User: The target is Stage 0 sporulation protein A homolog, from Eubacteriales.
Target sequence: MLKRKPVVLLIEDNENVNAANRQLLEREGYTVRIARSIAEAKRHTTGEEKVALLDIDLPDSDGLSFLPELCHLTDAVLVLSGNKEAAAMAVEGGAQGFIGKPYRLDELCRKVRTLVEPENAATAGRTQACQILPAFQQTKR
Starting minibinder: MEKLSKKEKIIVLFWLKEQFYYYAKENGLGGPDELFKKFKKEFYSQPEKLESYNDIWDFFLDWLKR

Backbone model:
Amino acid sequence: MLKRKPVVLLIEDNENVNAANRQLLEREGYTVRIARSIAEAKRHTTGEEKVALLDIDLPDSDGLSFLPELCHLTDAVLVLSGNKEAAAMAVEGGAQGFIGKPYRLDELCRKVRTLVEPENAATAGRTQACQILPAFQQTKR
Amino acid sequence: MEKLSKKEKIIVLFWLKEQFYYYAKENGLGGPDELFKKFKKEFYSQPEKLESYNDIWDFFLDWLKR
């Protein structure tokens, strides 16, 4: 069987943003799935996702309300928003990171890689005690 | 990361359009649509020199300072 690529879920309605983030993440060796709404994400999230990128600026629902469920369904969640006030609420909701808009694509790539790192995968049996990093409090093993 | 193809650069350009609005808002810049149209023309004049995500981002920020 071919090597299984880590799965990244993009929850984002903007086609230009999705095209660029898919391109970036596929070039890094990830499988990318896209949900264009919270409803689509609820239907399509399988539990296989290593990282979910949740854009909470979606017009059709409150992305922060979905965050706790998404954190339960996936291994890690990065929240994206143009609203600086959302960072604290994202962490309180269980997000492992926050990316403010506008953002650099290489910064996005690095944050995703940090959450997927082979060292973290090797310790995949660890509890959710590490869910808050310390930019984001980081817990080492 | 490997160099971007022409098609891949265009994908980044239209992603920049979306980031442009947030950057303009944060820096008090007016008329983002008009500025992006001018930026796009200059972007297409230099496709071979803009080879990476960072090259394109740095070009965008430098252009905004002019």
All structures and outcomes discussed here are computed, not measured. The first mutant combines E8I and W15L, both in helix 1. How does it compare with the parent sequence?

Expert: In the parent sequence, binder E8 forms a salt bridge with target R27, packs on Q23 and R27, and makes a backbone H-bond to Q23. W15 packs on V17, A20, Y103 and L105 and H-bonds to Y103. The double mutant is strongly disfavored by the calculation, so the parent sequence stays. Its modelled pose is too uncertain to read contacts from. A likely reason is that I8 cannot pair with R27's charge and L15 lacks an aromatic ring, but the two effects can't be separated.

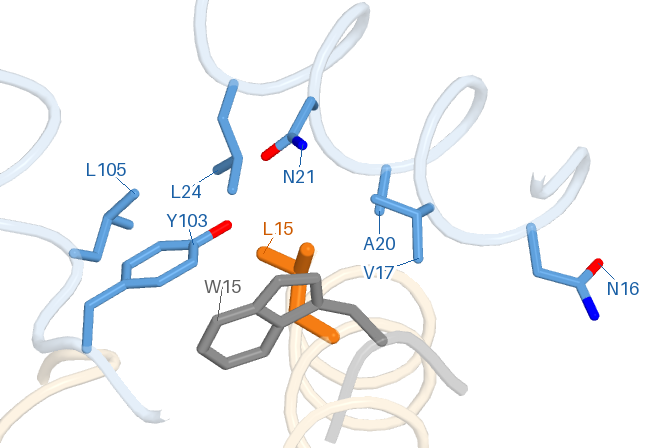
Close-up of W15L, with the old side chain gray, the new one orange and target residues, including V17, A20, Y103 and L105, blue. Throughout, dashed lines are the polar contacts of just the one model drawn; the description keeps to bonds found in a majority of the models.

User: Next, I11S and Y23W, again in helix 1 of the same parent sequence.

Expert: I11 packs on A19, A20 and Q23 of the target, while Y23 packs on P102. Predicted affinity is much lower with both edits, and neither is kept. S11 only grazes the three residues I11 covered, and W23 leaves P102 for F136. E8's backbone H-bond to Q23 is also gone. Serine is probably too small and polar to fill isoleucine's place beside the two alanines, though W23 may share the blame.

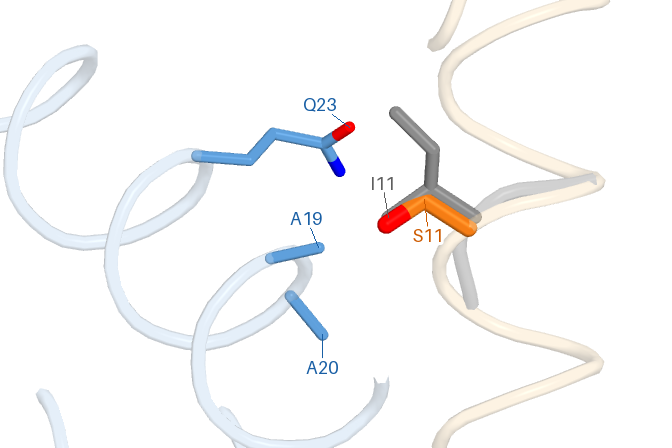
Close-up of I11S, with target residues A19, A20 and Q23.

User: What if Y23W is paired with Y53Q in helix 3 instead?

Expert: Y53 H-bonds to Q23 and packs on L24, R27 and L105; Y23 sits on P102. This mutant scores below the parent sequence, a plain loss but not among the large ones, and the parent is retained. Q53 keeps only the packing on L105, and W23 has just a light contact with P102. Losing the tyrosine ring at 53 plausibly costs packing, but the pair doesn't isolate it.

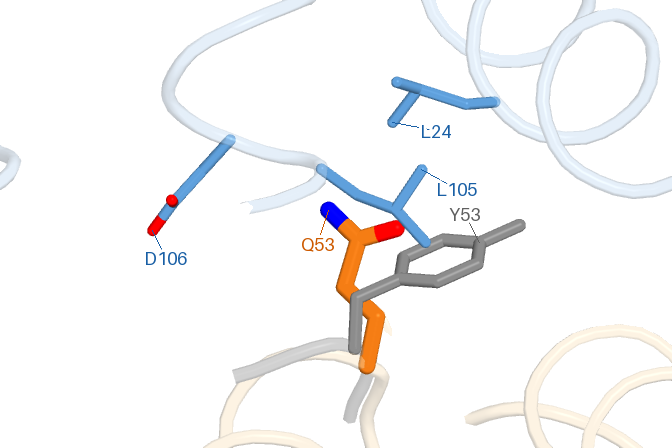
Close-up of Y53Q, with target residues L24, L105 and D106.

User: Now L4E, in the N-terminal loop, with Y23H.

Expert: L4 packs on R27 and Y23 on P102. The pair is predicted to destabilize the complex badly, so the parent sequence is unchanged. No reliable pose emerges, and the new contacts are unknown. E4 could in principle attract R27, so charge alone doesn't explain this result.

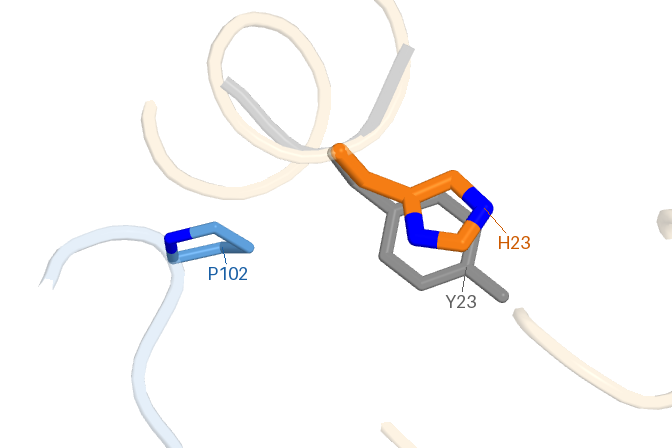
Close-up of Y23H, with target residue P102.

User: E8R reverses the charge at position 8. It comes with E26S, further along helix 1.

Expert: E8 has its salt bridge with R27, and E26 has one with K84. With both edits, predicted affinity decreases sharply, and the parent sequence carries on. R8 still packs on Q23 and R27 and keeps the backbone H-bond to Q23, but its positive charge now lies close to R27's. S26 has no steady contact. Repulsion between the two arginines is the likely main problem, with the lost K84 bridge a possible second one.

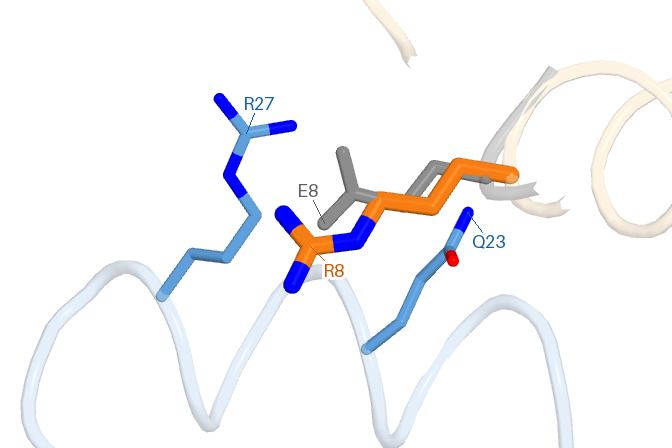
Close-up of E8R, with target residues Q23 and R27.

User: A triple: E2G in the N-terminal loop, K17Q in helix 1 and S52T in the loop before helix 3.

Expert: E2 makes a backbone H-bond to R27; K17 and S52 have no steady target contact. The calculation puts this mutant level with the parent sequence, which is kept. G2 retains the H-bond, as it can, because the backbone makes it. Q17 just reaches N16, and T52 touches nothing. E18 loses some of its contacts with N14 and N16, at no visible cost.

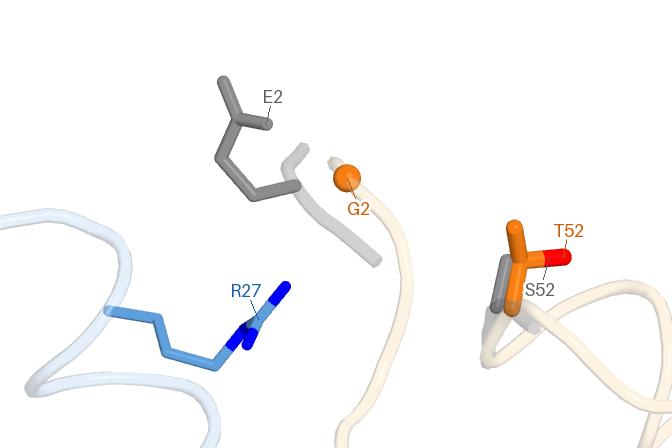
Close-up of E2G and S52T, with target residue R27.

User: And D33G and S45L in helix 2, together with D55E in helix 3?

Expert: None of the three original residues steadily touches the target. Predicted affinity is essentially unchanged, and the edits are not carried forward. The new side chains make no steady contact either, which fits positions lying away from the interface.

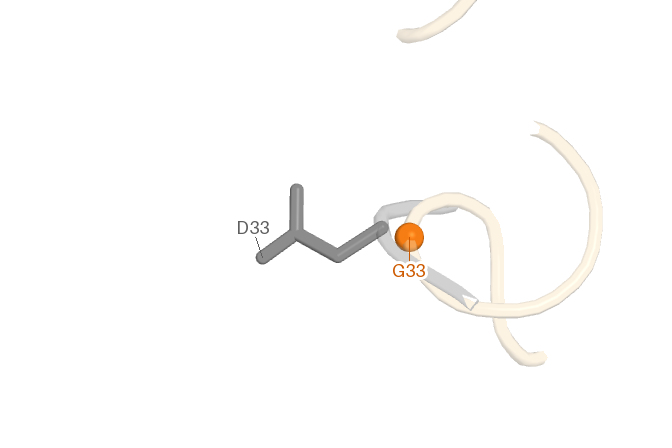
Close-up of D33G, where no target residue is near enough to be drawn.

User: Back to the interface: W15F and E18S in helix 1, plus P47I in a loop.

Expert: W15 packs on V17, A20, Y103 and L105 and H-bonds to Y103. E18 H-bonds to N14 and N16 and packs on both and on V17. P47 has no steady contact. The mutant comes out about even with the parent sequence, which remains in place. F15 keeps all of the tryptophan's packing but not its H-bond, while S18 only brushes N14 and V17. D58's salt bridge with R104 disappears too. An aromatic ring at 15 seems to preserve most of what matters there.

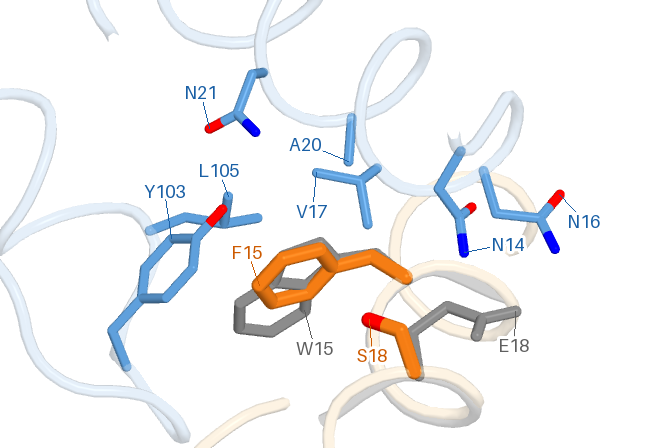
Close-up of W15F and E18S, with target residues N14, N16, V17, A20, Y103 and L105.

User: Then E2D, E8M and, in helix 3, N54D.

Expert: E2 has its backbone H-bond to R27, E8 its salt bridge with R27, and N54 an H-bond to R104 plus packing on D106. This triple scores far below the parent sequence, which is retained. The pose is not dependable enough to show what replaces those contacts. M8 has no charge to offer R27, a plausible cause, but the other two edits can't be cleared.

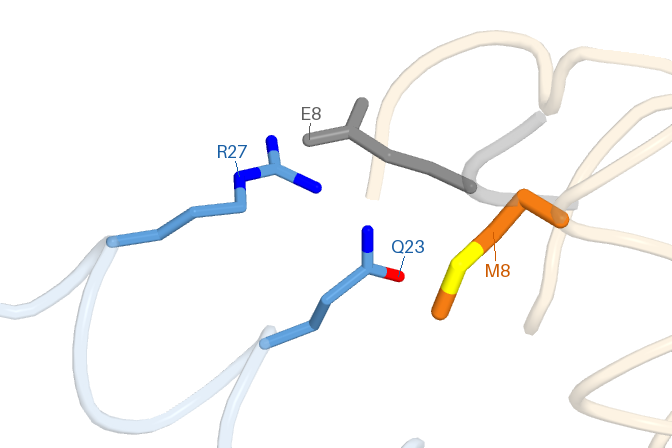
Close-up of E8M, with target residues Q23 and R27.

User: How about E18Q with E26N, both in helix 1?

Expert: E18 H-bonds to N14 and N16 and packs on them and V17; E26 forms a salt bridge with K84. The pair is favored by the calculation, so Q18 and N26 enter the parent sequence. Q18 packs on V17 and K101, and N26's side chain H-bonds to the backbone of K101. Neutral polar side chains apparently suit this stretch, even with the K84 bridge gone. Which edit contributes more is unknown.

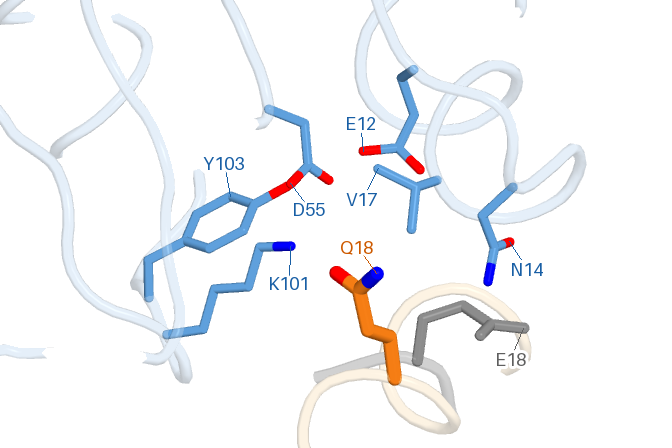
Close-up of E18Q, with target residues N14, V17, K101 and Y103.

User: On that new parent sequence, try E2S and Y22D.

Expert: E2 makes a backbone H-bond to R27. Y22, in helix 1, H-bonds to D57 and packs on G82 and K101. The mutant is predicted to destabilize the complex severely, and the parent sequence stands. S2 keeps the backbone H-bond and adds one from its side chain, but D22 has no steady contact. Aspartate is smaller than tyrosine and carries the same charge as D57, which probably accounts for much of the loss.

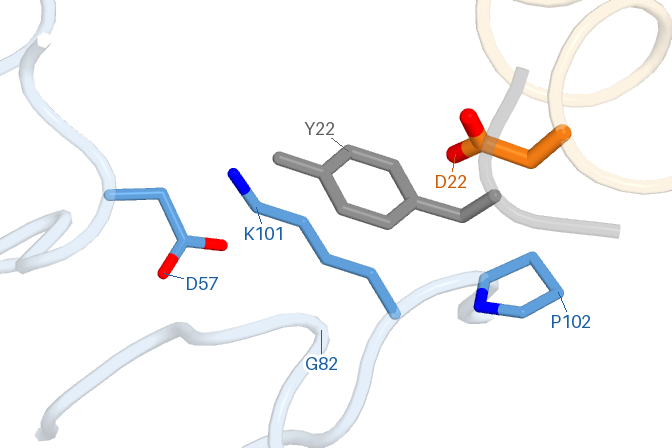
Close-up of Y22D, with target residues D57, G82, K101 and P102.

User: D58E and L64F, both in helix 3?

Expert: D58 forms a salt bridge with R104; L64 has no steady target contact. Predicted affinity is plainly lower, and both edits are dropped. Yet E58 still bridges to R104, F64 still touches nothing, and Y23 even packs more firmly on P102. The contacts don't explain the drop.

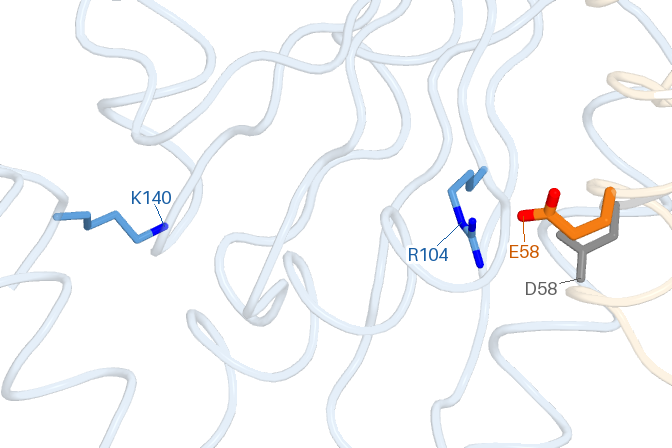
Close-up of D58E, with target residues R104 and K140.

User: Next come three helix 1 edits: E8D, Y22H and Y23Q.

Expert: E8 bridges to R27, Y22 holds D57, G82 and K101, and Y23 now only skims P102. The triple is heavily disfavored, leaving the parent sequence as it was. No clear pose is available. D8 keeps the negative charge on a shorter side chain, which may reach R27 less well, but Y22H and Y23Q are equally open suspects.

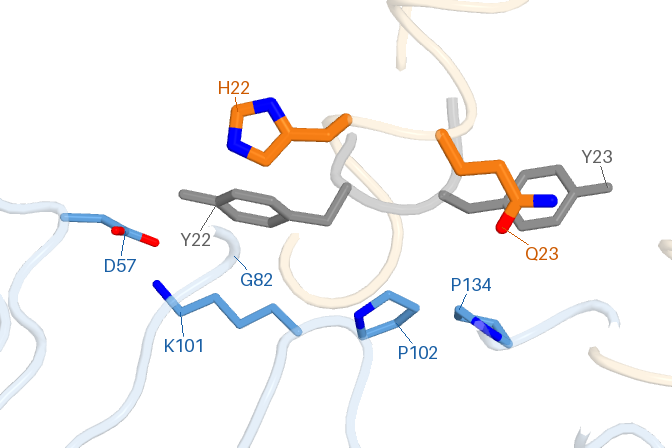
Close-up of Y22H and Y23Q, with target residues D57, G82, K101 and P102.

User: What about L35M in helix 2, S52T in the loop and W63F in helix 3?

Expert: None of these residues steadily contacts the target. Even so, the mutant scores above the parent sequence, and M35, T52 and F63 are carried forward. The new side chains don't touch the target either, and the contacts offer no explanation. An effect within the binder itself is possible, but nothing here shows it.

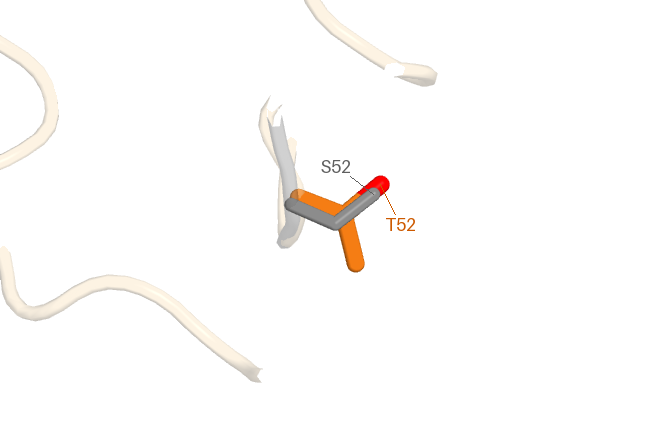
Close-up of S52T, where no target residue is near enough to be drawn.

User: With those in place, L4M and F14T.

Expert: L4 lightly touches Q23 and R27, and F14, in helix 1, packs on N16. Predicted affinity falls steeply, so neither edit is adopted. M4 and T14 keep those contacts, but V12 loses L105, and Y53 gives up Q23 and L24 for D106 and the backbone of L105. Threonine's smaller bulk may let the surroundings shift, though L4M could contribute.

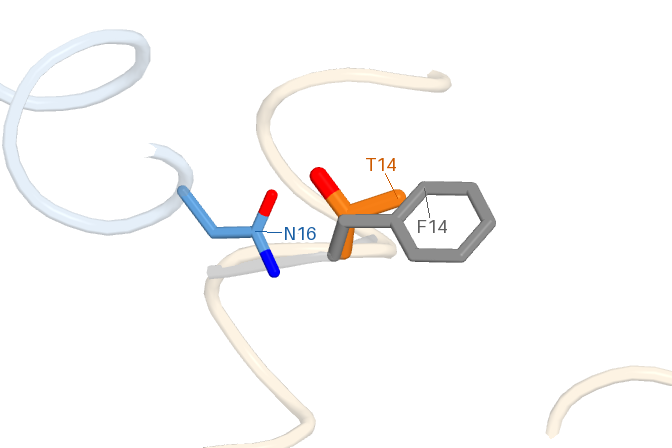
Close-up of F14T, with target residue N16.

User: And L4H with F14V?

Expert: The starting contacts are the same: L4 lightly on Q23 and R27, F14 on N16. This version is also far less favorable in the calculation, and the parent sequence holds. Its pose can't be trusted in detail. V14 is greasy but has no ring and less bulk than phenylalanine, which may matter; L4H remains a confounder.

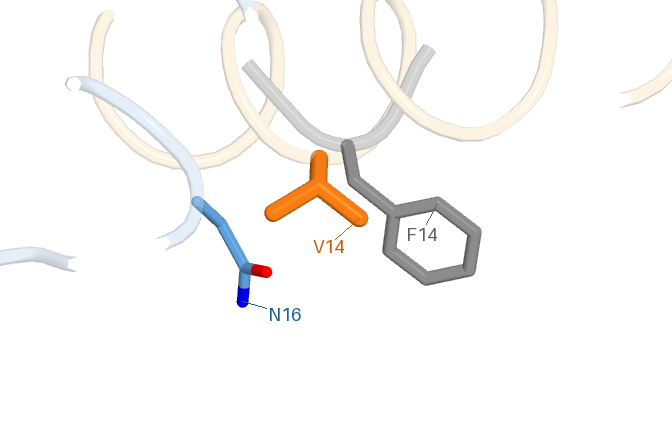
Close-up of F14V, with target residue N16.

User: Now F14A, Q18K and Y53M together.

Expert: F14 packs on N16, Q18 on V17 and K101, and Y53 on L24, R27 and L105, with an H-bond to Q23. The calculation places this mutant far below the parent sequence, which is unchanged. Without a confident pose, the new contacts stay unknown. Two aromatic rings are lost and K18 would bring positive charge near K101; any of these could be responsible.

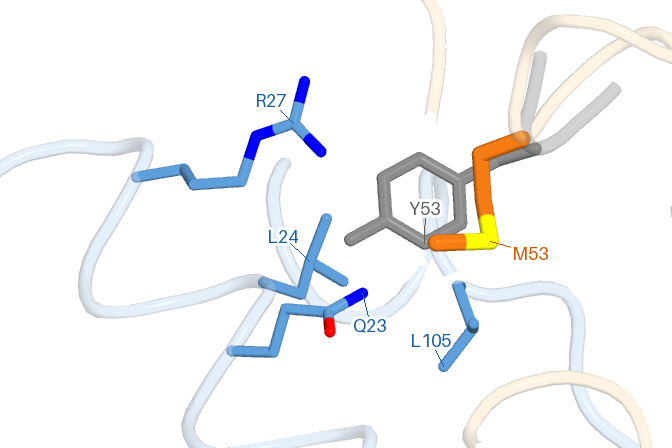
Close-up of Y53M, with target residues Q23, L24, R27 and L105.

User: That completes the set. Which sequence ends up best?

Expert: The parent sequence as it now stands, with E18Q, E26N, L35M, S52T and W63F. Its predicted affinity is higher than the starting design's, and its modelled interface is confident.
Best sequence: MEKLSKKEKIIVLFWLKQQFYYYAKNNGLGGPDEMFKKFKKEFYSQPEKLETYNDIWDFFLDFLKR

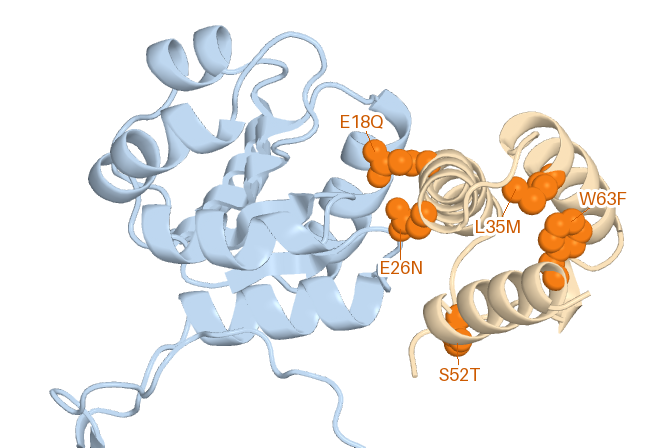
The whole final complex, target pale blue and binder pale orange, with the side chains that differ from the start as orange spheres.

User: So what does this target want from a binder?

Expert: The predictions favor a helix 1 that carries most of the interface, supported by helix 3. Position 8 wants glutamate facing R27: isoleucine, methionine, arginine and even aspartate all appear in strongly disfavored mutants, though never alone. Position 11 wants a greasy side chain against A19 and A20. Position 15 wants an aromatic ring, since phenylalanine is tolerated while leucine appears in a poor pair. Phenylalanine at 14 and tyrosine at 22 also look worth keeping, as every mutant that replaces either one fares much worse, always with other edits present.

At 18 and 26, neutral glutamine and asparagine near K101 are favored as a pair. In helix 3, Y53 serves Q23, L24 and L105, and both mutants that replace it lose. N54 and W57 meet R104, but W57 is never tested, and N54D appears only in a poor triple.

What to avoid is positive charge beside R27, probably acidic side chains beside D57, and small or polar replacements where rings and greasy side chains pack. Leucine at 4 is best left alone, with less certainty about why. Positions without target contact are often neutral, but L35M, S52T and W63F show that they can still shift the prediction as a group.